Side-chain preferences of a minibinder against a Bacteroides DUF4595 protein

A tyrosine on a β-strand of the target, a DUF4595 domain-containing protein from Bacteroides, lies where the strands and helix of a 78-residue minibinder converge. Every structure and binding effect described here is a computational prediction, not a measurement.

Target sequence: MNKKFFIAMLAFALFGMTNVMANTSKDEVVEVSSTNKVTATEYYLEAAGQSGSGLFYSIEFLDSSQRKLKIVTKRGGHVEINCHGHGIVPDDRLFYTADSWTGEIITDEINTEAFTISTSYNEGTSSSTIKYETRYYYIRER

Starting binder: MSSSIISVRAEATYLGRRLRLDIEYNEDEGEYTVRIRDEDGDVLEYGYRNAPEDLKNQIERIVHRAISDWLAEKVARR

Computed backbone of the complex, before any changes:
């Protein structure tokens, strides 16, 4: 059965990244490098889509040489990661509950080219609507 | 009323009963609502907000799947 998306017309996505690069308040960068260092594969996330905002505080690789994420979100929040290899149907779905004190998740390895990541939050008291955020990332190599 | 509302119909099974879910997702606000109906179309007494926790968790996974699939299709189409 085909996906049943009834798309409202929406062609205008404004991703104004108004990131003011924080000044480095300390200039104590210690640069020690070795000329014989073996080049490790380094990964970064390339944003490709998003709906919702404000629920993910941080989505980063735990270590840029590994395909594991460190995610910070609402304490105890549920996060779903859908791992996309070559199609819209994910190869795998990963489910996490963020730590109840820190809001942190460290994921399993994500070995697909791309993934979606989603979370929701019910602010709980009088609202019948539930906040939701989903993002689509490619995992790219440096 | 925004033109960015995405309507999803789904089903859940709870305590041997088949339930129908009417999910509306507001893409601009990043918000969704859920109405739960029995097989006859009658809205359940407790509604989504007061639904049992395991039913809420089941519905949450259905919603996450539906909306993330919609985003994945949107990305693939660009």
């Amino acid at each position: 059965m085909n996906k049943k998306f009834f798309i409202a017309m929406l062609a205008f996505a404004l991703f104004g990244m108004t990131n003011v690069m924080a000044n480095t308040s300390k200039d104590e960068v210690v640069e020690v490098s070795s000329t014989n260092k073996v080049t490790a594969t380094e990964y970064y996330l390339e944003a490709a889509g998003q709906s919702g905002s404000g629920l993910f505080y941080s989505i980063e690789f735990l270590d840029s040489s590994q395909r594991k994420l460190k995610i910070v979100t609402k304490r105890g929040g549920h996060v779903e990661i859908n791992c996309h290899g070559h199609g819209i149907v994910p190869d795998d779905r990963l489910f996490y509950t963020a730590d109840s004190w820190t809001g942190e998740i460290i994921t399993d390895e994500i070995n697909t080219e791309a993934f979606t990541i989603s979370t929701s939050y019910n602010e709980g008291t009088s609202s019948s609507t539930i906040k939701y955020e989903t993002r689509y990332y490619y995992i790219r190599e440096r | 009323m925004s033109s960015s509302i995405i309507s999803v119909r789904a089903e859940a099974t709870y305590l041997g009963r088949r339930l129908r879910l009417d999910i509306e997702y507001n893409e601009d606000e990043g918000e969704y609502t859920v109405r739960i109906r029995d097989e006859d179309g009658d809205v359940l007494e407790y509604g989504y907000r007061n639904a049992p926790e395991d039913l809420k968790n089941q519905i949450e996974r259905i919603v996450h799947r539906a909306i993330s699939d919609w985003l994945a299709e949107k990305v693939a189409r660009r």

That tyrosine is target Y132. The binder's third strand pairs with the backbone there and at target I130, while its helix lies across the neighbouring surface. Each mutant is compared with the parent sequence, the best design up to that point. Residues belong to the binder unless marked as the target's.

The N57Y, H64V, R65D mutant looks, in prediction, like a large step backward, with no reliable bound pose. Of these helix residues, N57 grazes target H78, R65 lies against target R93, and H64 hydrogen-bonds to target S120. Valine cannot make that side-chain bond, which may outweigh any relief of repulsion between the arginines.

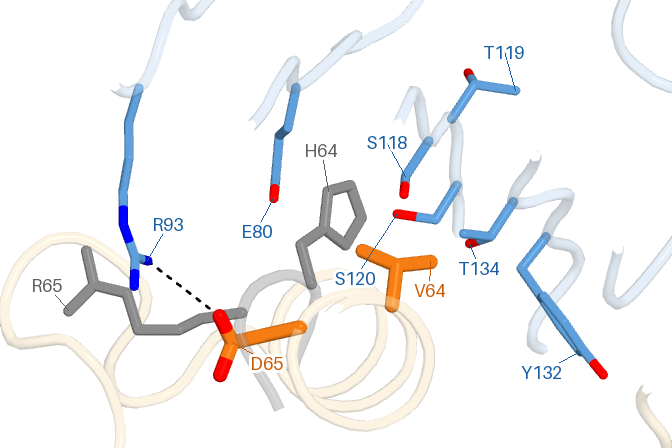
H64V and R65D near target R93, S120 and Y132, with old side chains in gray, new ones in orange and target residues in blue. Each close-up shows one of several predicted models, with close polar atoms joined by dashes; a bond that most other predictions lack is treated as absent in the text.

Predicted affinity after E60L is reduced. The helix glutamate hydrogen-bonds to target H78 and S120, whereas leucine only rests against the histidine. Extra packing by H64 and S68 apparently cannot replace these polar contacts.

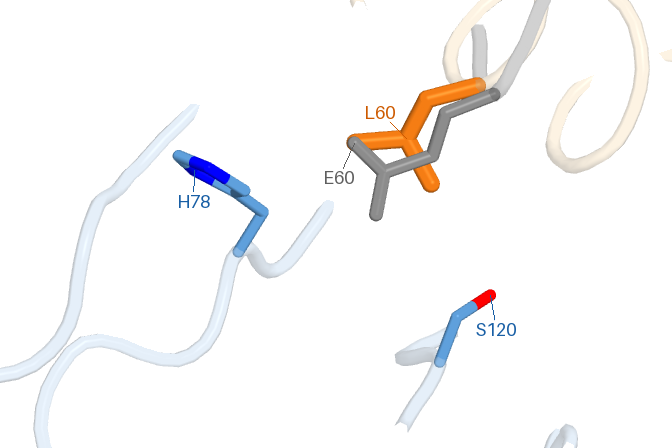
E60L beside target H78 and S120.

Introducing D28A, E31V and V75R is expected to lower binding sharply, and no dependable pose emerges. Loop residue D28 has no steady contact, but E31, on the third strand, forms a salt bridge with target K131, and helix residue V75 fits against target A48 and Y136. Either the lost charge pair or the bulky arginine could be responsible.

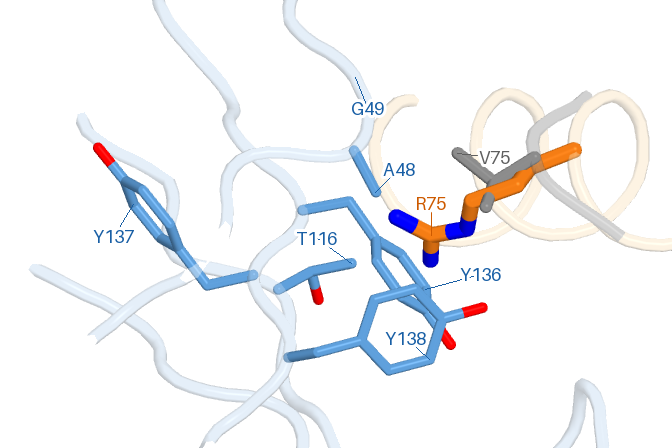
V75R overlaid on the parent pose near target A48 and Y136.

For E27Q, R61H and K74S, the computed verdict is a heavy loss, with the complex left uncertain. In the parent, loop residue E27 makes a backbone hydrogen bond to target S51, while on the helix R61 lies against target F95 and K74 has no lasting partner. The shorter histidine may fail to reach the phenylalanine.

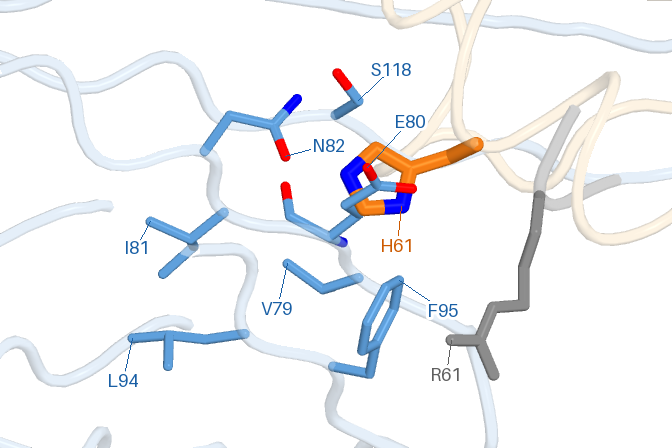
R61H overlaid on the parent pose near target E80 and F95.

Together, Y25Q, D69Y and L71T are predicted to be highly detrimental, yielding no trustworthy pose. Y25, on the second strand, touches target S51 and Y132. On the helix, D69 is peripheral, but L71 nestles among target G49, Q50, T134, R135 and Y136. Smaller, more polar replacements at 25 and 71 plausibly weaken both patches.

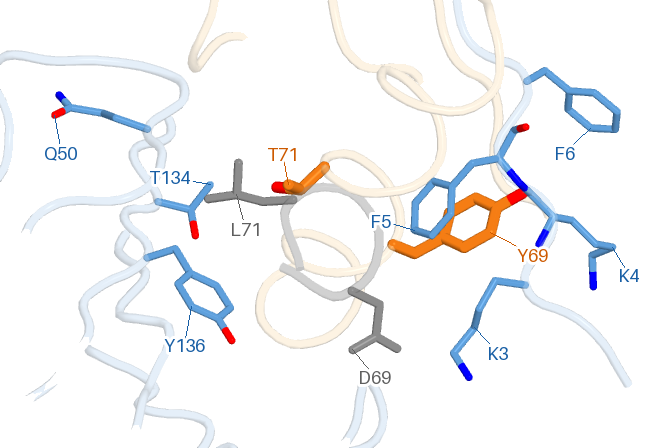
D69Y and L71T overlaid on the parent pose near target F5, Q50 and Y136.

Combining E60L, S68T and R78Q makes a poorer binder in the model. On the helix, threonine keeps the serine's hydrogen bond to target N82 and adds packing on target T116, while tail position 78 stays marginal. Leucine again forfeits the bonds of E60, probably contributing to the loss, and a backbone bond between H64 and target Y132 disappears.

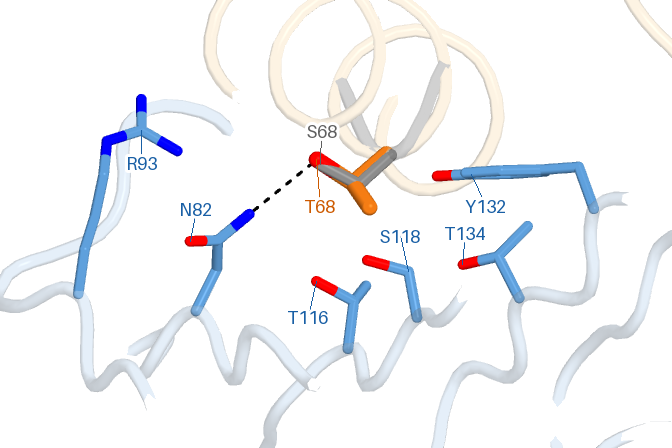
S68T near target N82 and T116.

The Y32D, R65M, I67G mutant appears far weaker computationally and cannot be placed reliably. Strand residue Y32 covers target I130 and Y132, and helix residue I67 also meets that tyrosine. Removing both side chains likely strips its hydrophobic cover, and glycine may destabilize the helix. The effect of uncharged methionine beside target R93 cannot be separated.

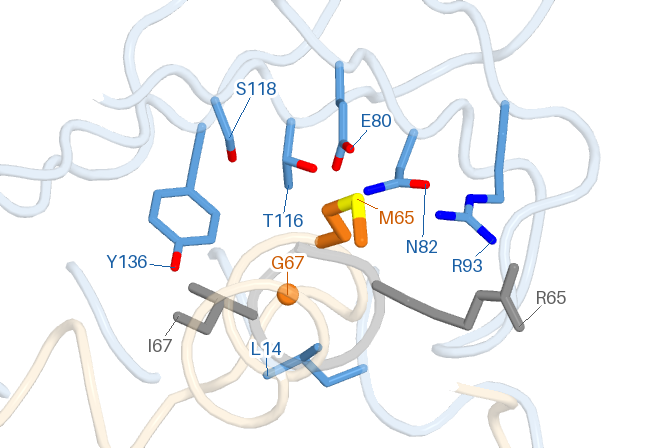
R65M and I67G near target R93, T116 and Y136.

Modelled affinity after Y48F, N57E and A72E is improved. Loop residue F48 still lies on target I130, and E57 makes fuller contact with target H78. On the helix, E72 retains the alanine's contact with target Y136 and adds a hydrogen bond to target H84. The pose shifts, bringing I67 onto target T134 while breaking the bonds from Y25 to target S51 and E60 to target S120. Glutamates may suit these histidines, though no substitution can be credited alone. All three enter the parent sequence.

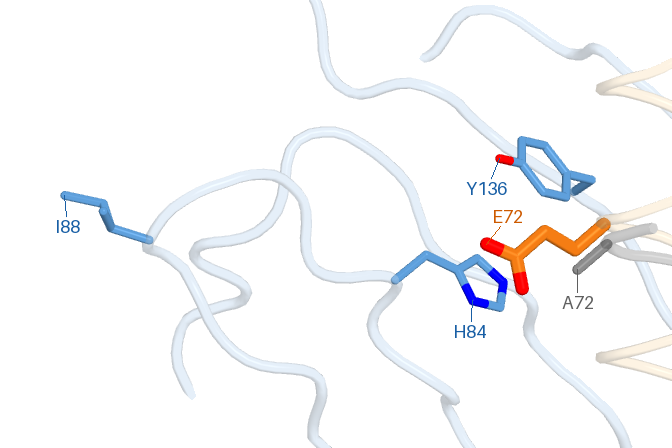
A72E beside target H84 and Y136.

Introducing Y25N is predicted to lower binding severely, leaving no credible pose. The tyrosine rests against target Y132, and a small amide presumably cannot replace its broad aromatic surface.

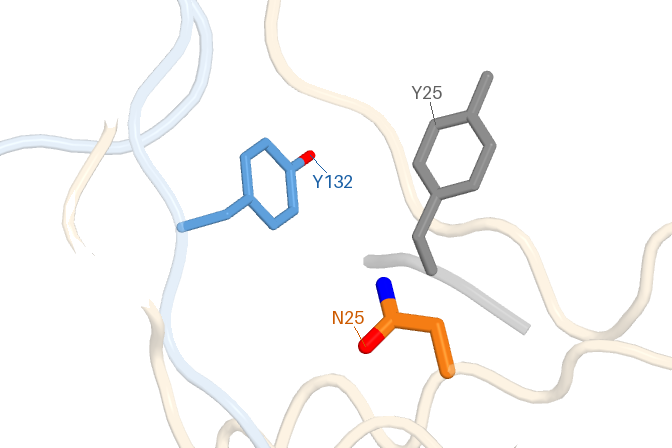
Y25N overlaid on the parent pose beside target Y132.

The calculation for I5T, R9Y and Y32F returns a large loss and an unresolved complex. I5 and R9, on the first strand, have no steady target contact, while Y32 touches target S120, I130 and Y132. Since phenylalanine keeps the ring, contacts offer little explanation; the binder's own fold may be disturbed.

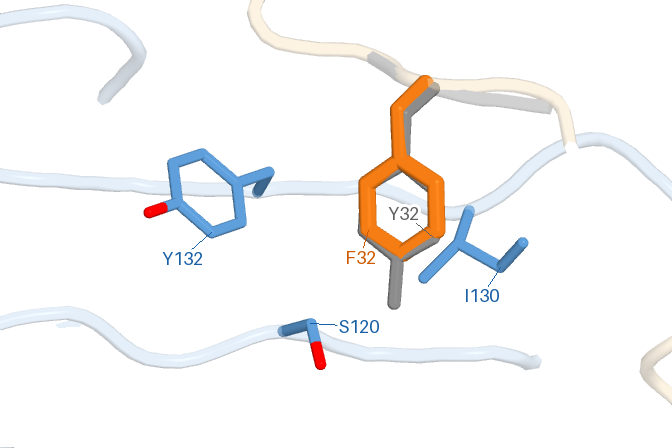
Y32F near target S120, I130 and Y132.

N26Y with E57L and E60H is likely, by the model, to be very detrimental. The second strand loses the backbone bond from position 26 to target Y132, and L57 leaves target H78. H60 also abandons that histidine, hydrogen-bonding to target S120 in a shifted pose. This is consistent with target H78 favoring acidic neighbours.

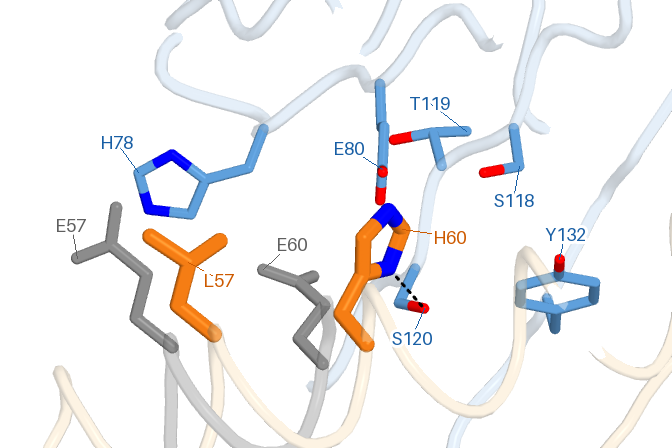
E60H and E57L near target H78, T119 and S120.

Y32F, R49N and V75A together make a much poorer predicted binder. F32 keeps the strand pairing but no longer touches target S120. Loop residue N49 trades the arginine's bonds to the backbone of target G124 and T125 for bonds to target N122 and T125 through S127. The smaller A75 loses target A48, and H64 loses its bond to target S120. The new loop bonds evidently do not compensate.

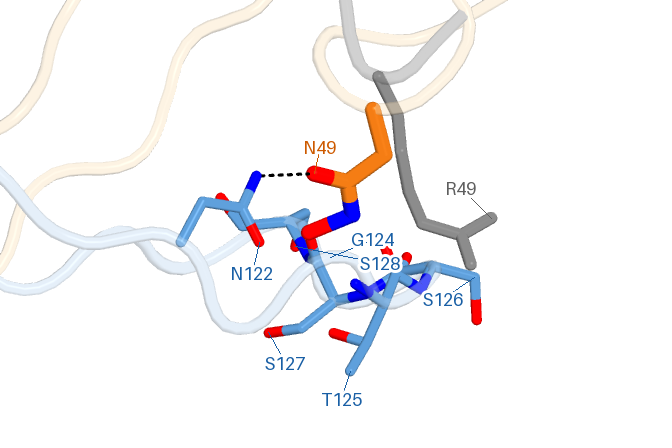
R49N beside target N122 and the loop from G124 to S128.

The Y25F mutant looks like an improvement in the calculation. Phenylalanine keeps the packing on target Y132, dropping only a hydroxyl that no longer bonds to target S51. H64 gains a hydrogen bond to target E80, although E60 packs less on target H78. Given the result with asparagine, the ring seems to be what matters. F25 joins the parent sequence.

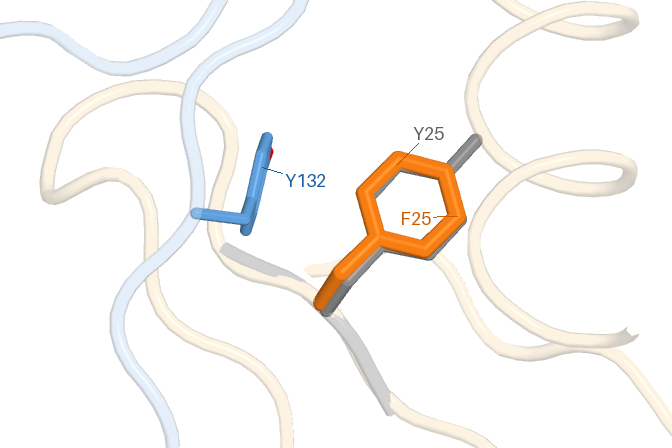
Y25F beside target Y132, with the old binder overlaid on the new pose.

Computed affinity after E31T, V75I and R78E is greatly reduced. The pose shifts, and none of the new residues holds a steady contact. Gone are the salt bridge to target K131, the packing on target A48 and Y136, and the backbone bonds of N26 and E27. Losing anchors on both strand and helix may explain the displacement.

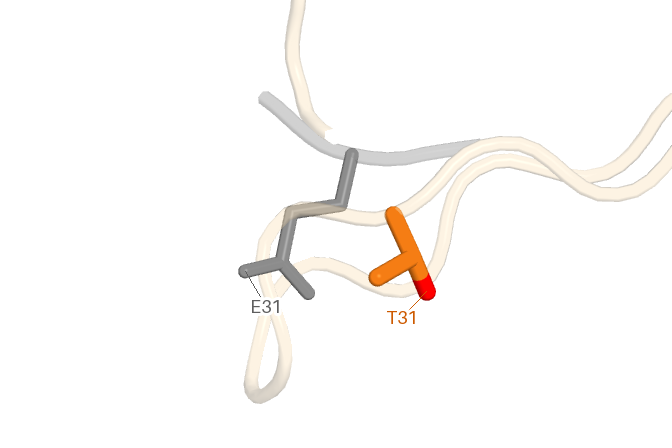
E31T, with the old binder overlaid on the new pose and no target residue close enough to draw.

Introducing E11R, F25L and R61H is expected to lower binding drastically, with no convincing pose. E11, on the first strand, lies outside the interface. Leucine removes the aromatic ring beside target Y132, and histidine replaces an arginine that lies on target F95 and makes a backbone bond to target R93. Either change could account for the loss.

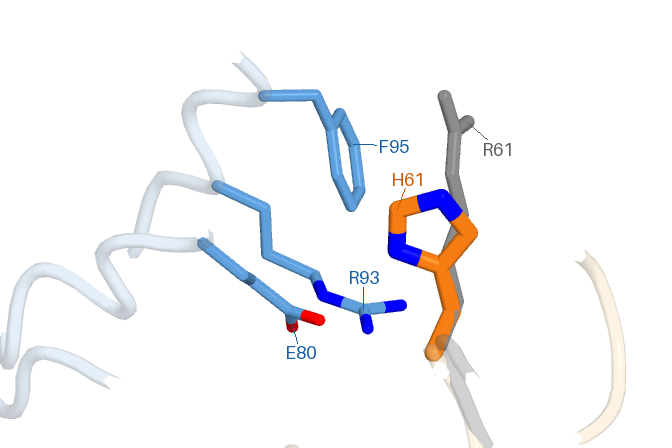
R61H overlaid on the parent pose near target E80, R93 and F95.

For S68E, the predicted verdict is roughly neutral. Serine packs on target N82 and hydrogen-bonds to target T116; glutamate instead forms a salt bridge with target R93 and a hydrogen bond to target S118. Backbone bonds at N26, E27 and R61 are lost, perhaps cancelling the gain. The parent keeps serine.

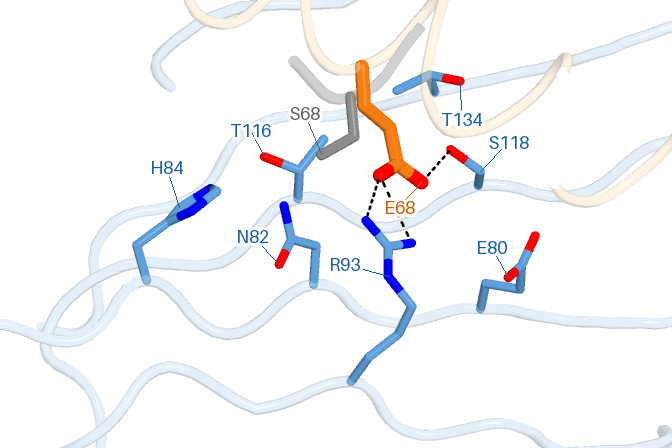
S68E near target N82, R93, T116 and S118.

Y32F alone is modelled as detrimental. The ring still covers target I130 and Y132 and now touches target S120, with strand pairing intact, but H64 loses its bond to target E80. The local contacts do not explain the decline; the hydroxyl may help indirectly. Tyrosine is retained.

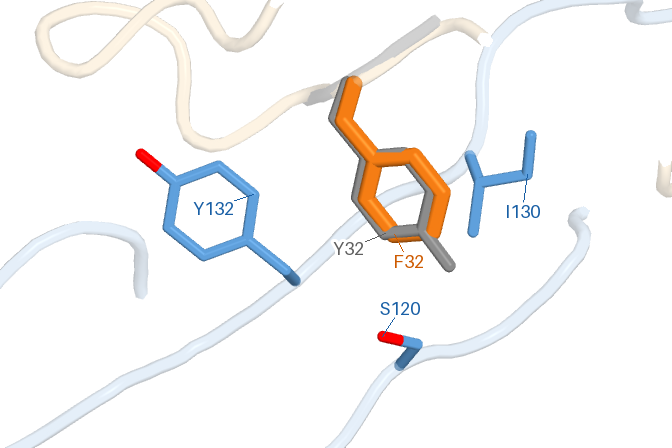
Y32F beside target S120, I130 and Y132.

The best design overall carries Y25F, Y48F, N57E and A72E. It has a confidently modelled interface and is predicted to bind far better than the starting binder.

Final binder: MSSSIISVRAEATYLGRRLRLDIEFNEDEGEYTVRIRDEDGDVLEYGFRNAPEDLKEQIERIVHRAISDWLEEKVARR

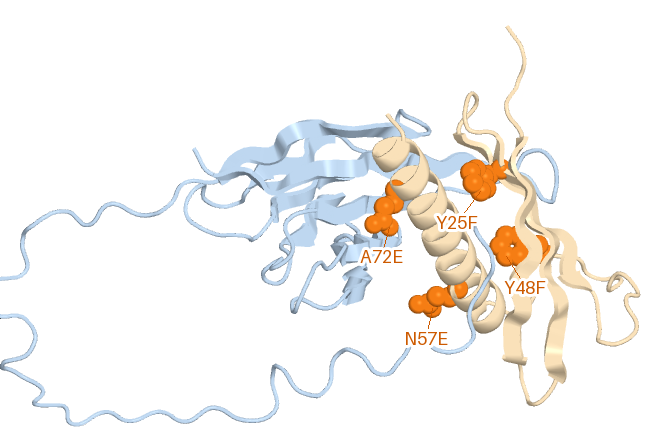
The final complex, with the target in pale blue, the binder in pale orange and the substituted side chains as orange spheres.

The predictions favor a binder that pairs a strand with target I130 and Y132 and covers them with nonpolar surface: phenylalanine at 25 and tyrosine at 32, supported by F48 and I67. Along the helix, they favor glutamate at 60 for target H78, and tolerate either serine or glutamate at 68. Evidence from combined substitutions, which is less direct, supports glutamates at 57 and 72 for target H78 and H84, and at 31 for target K131. It also supports keeping H64 near target E80 and S120, R61 on target F95, and the compact hydrophobic L71 and V75 against target Y136. The changes to avoid are a nonaromatic residue at 25, removal of the hydroxyl at 32, a hydrophobic replacement at 60, and probably any change that sacrifices backbone bonds along the paired strands.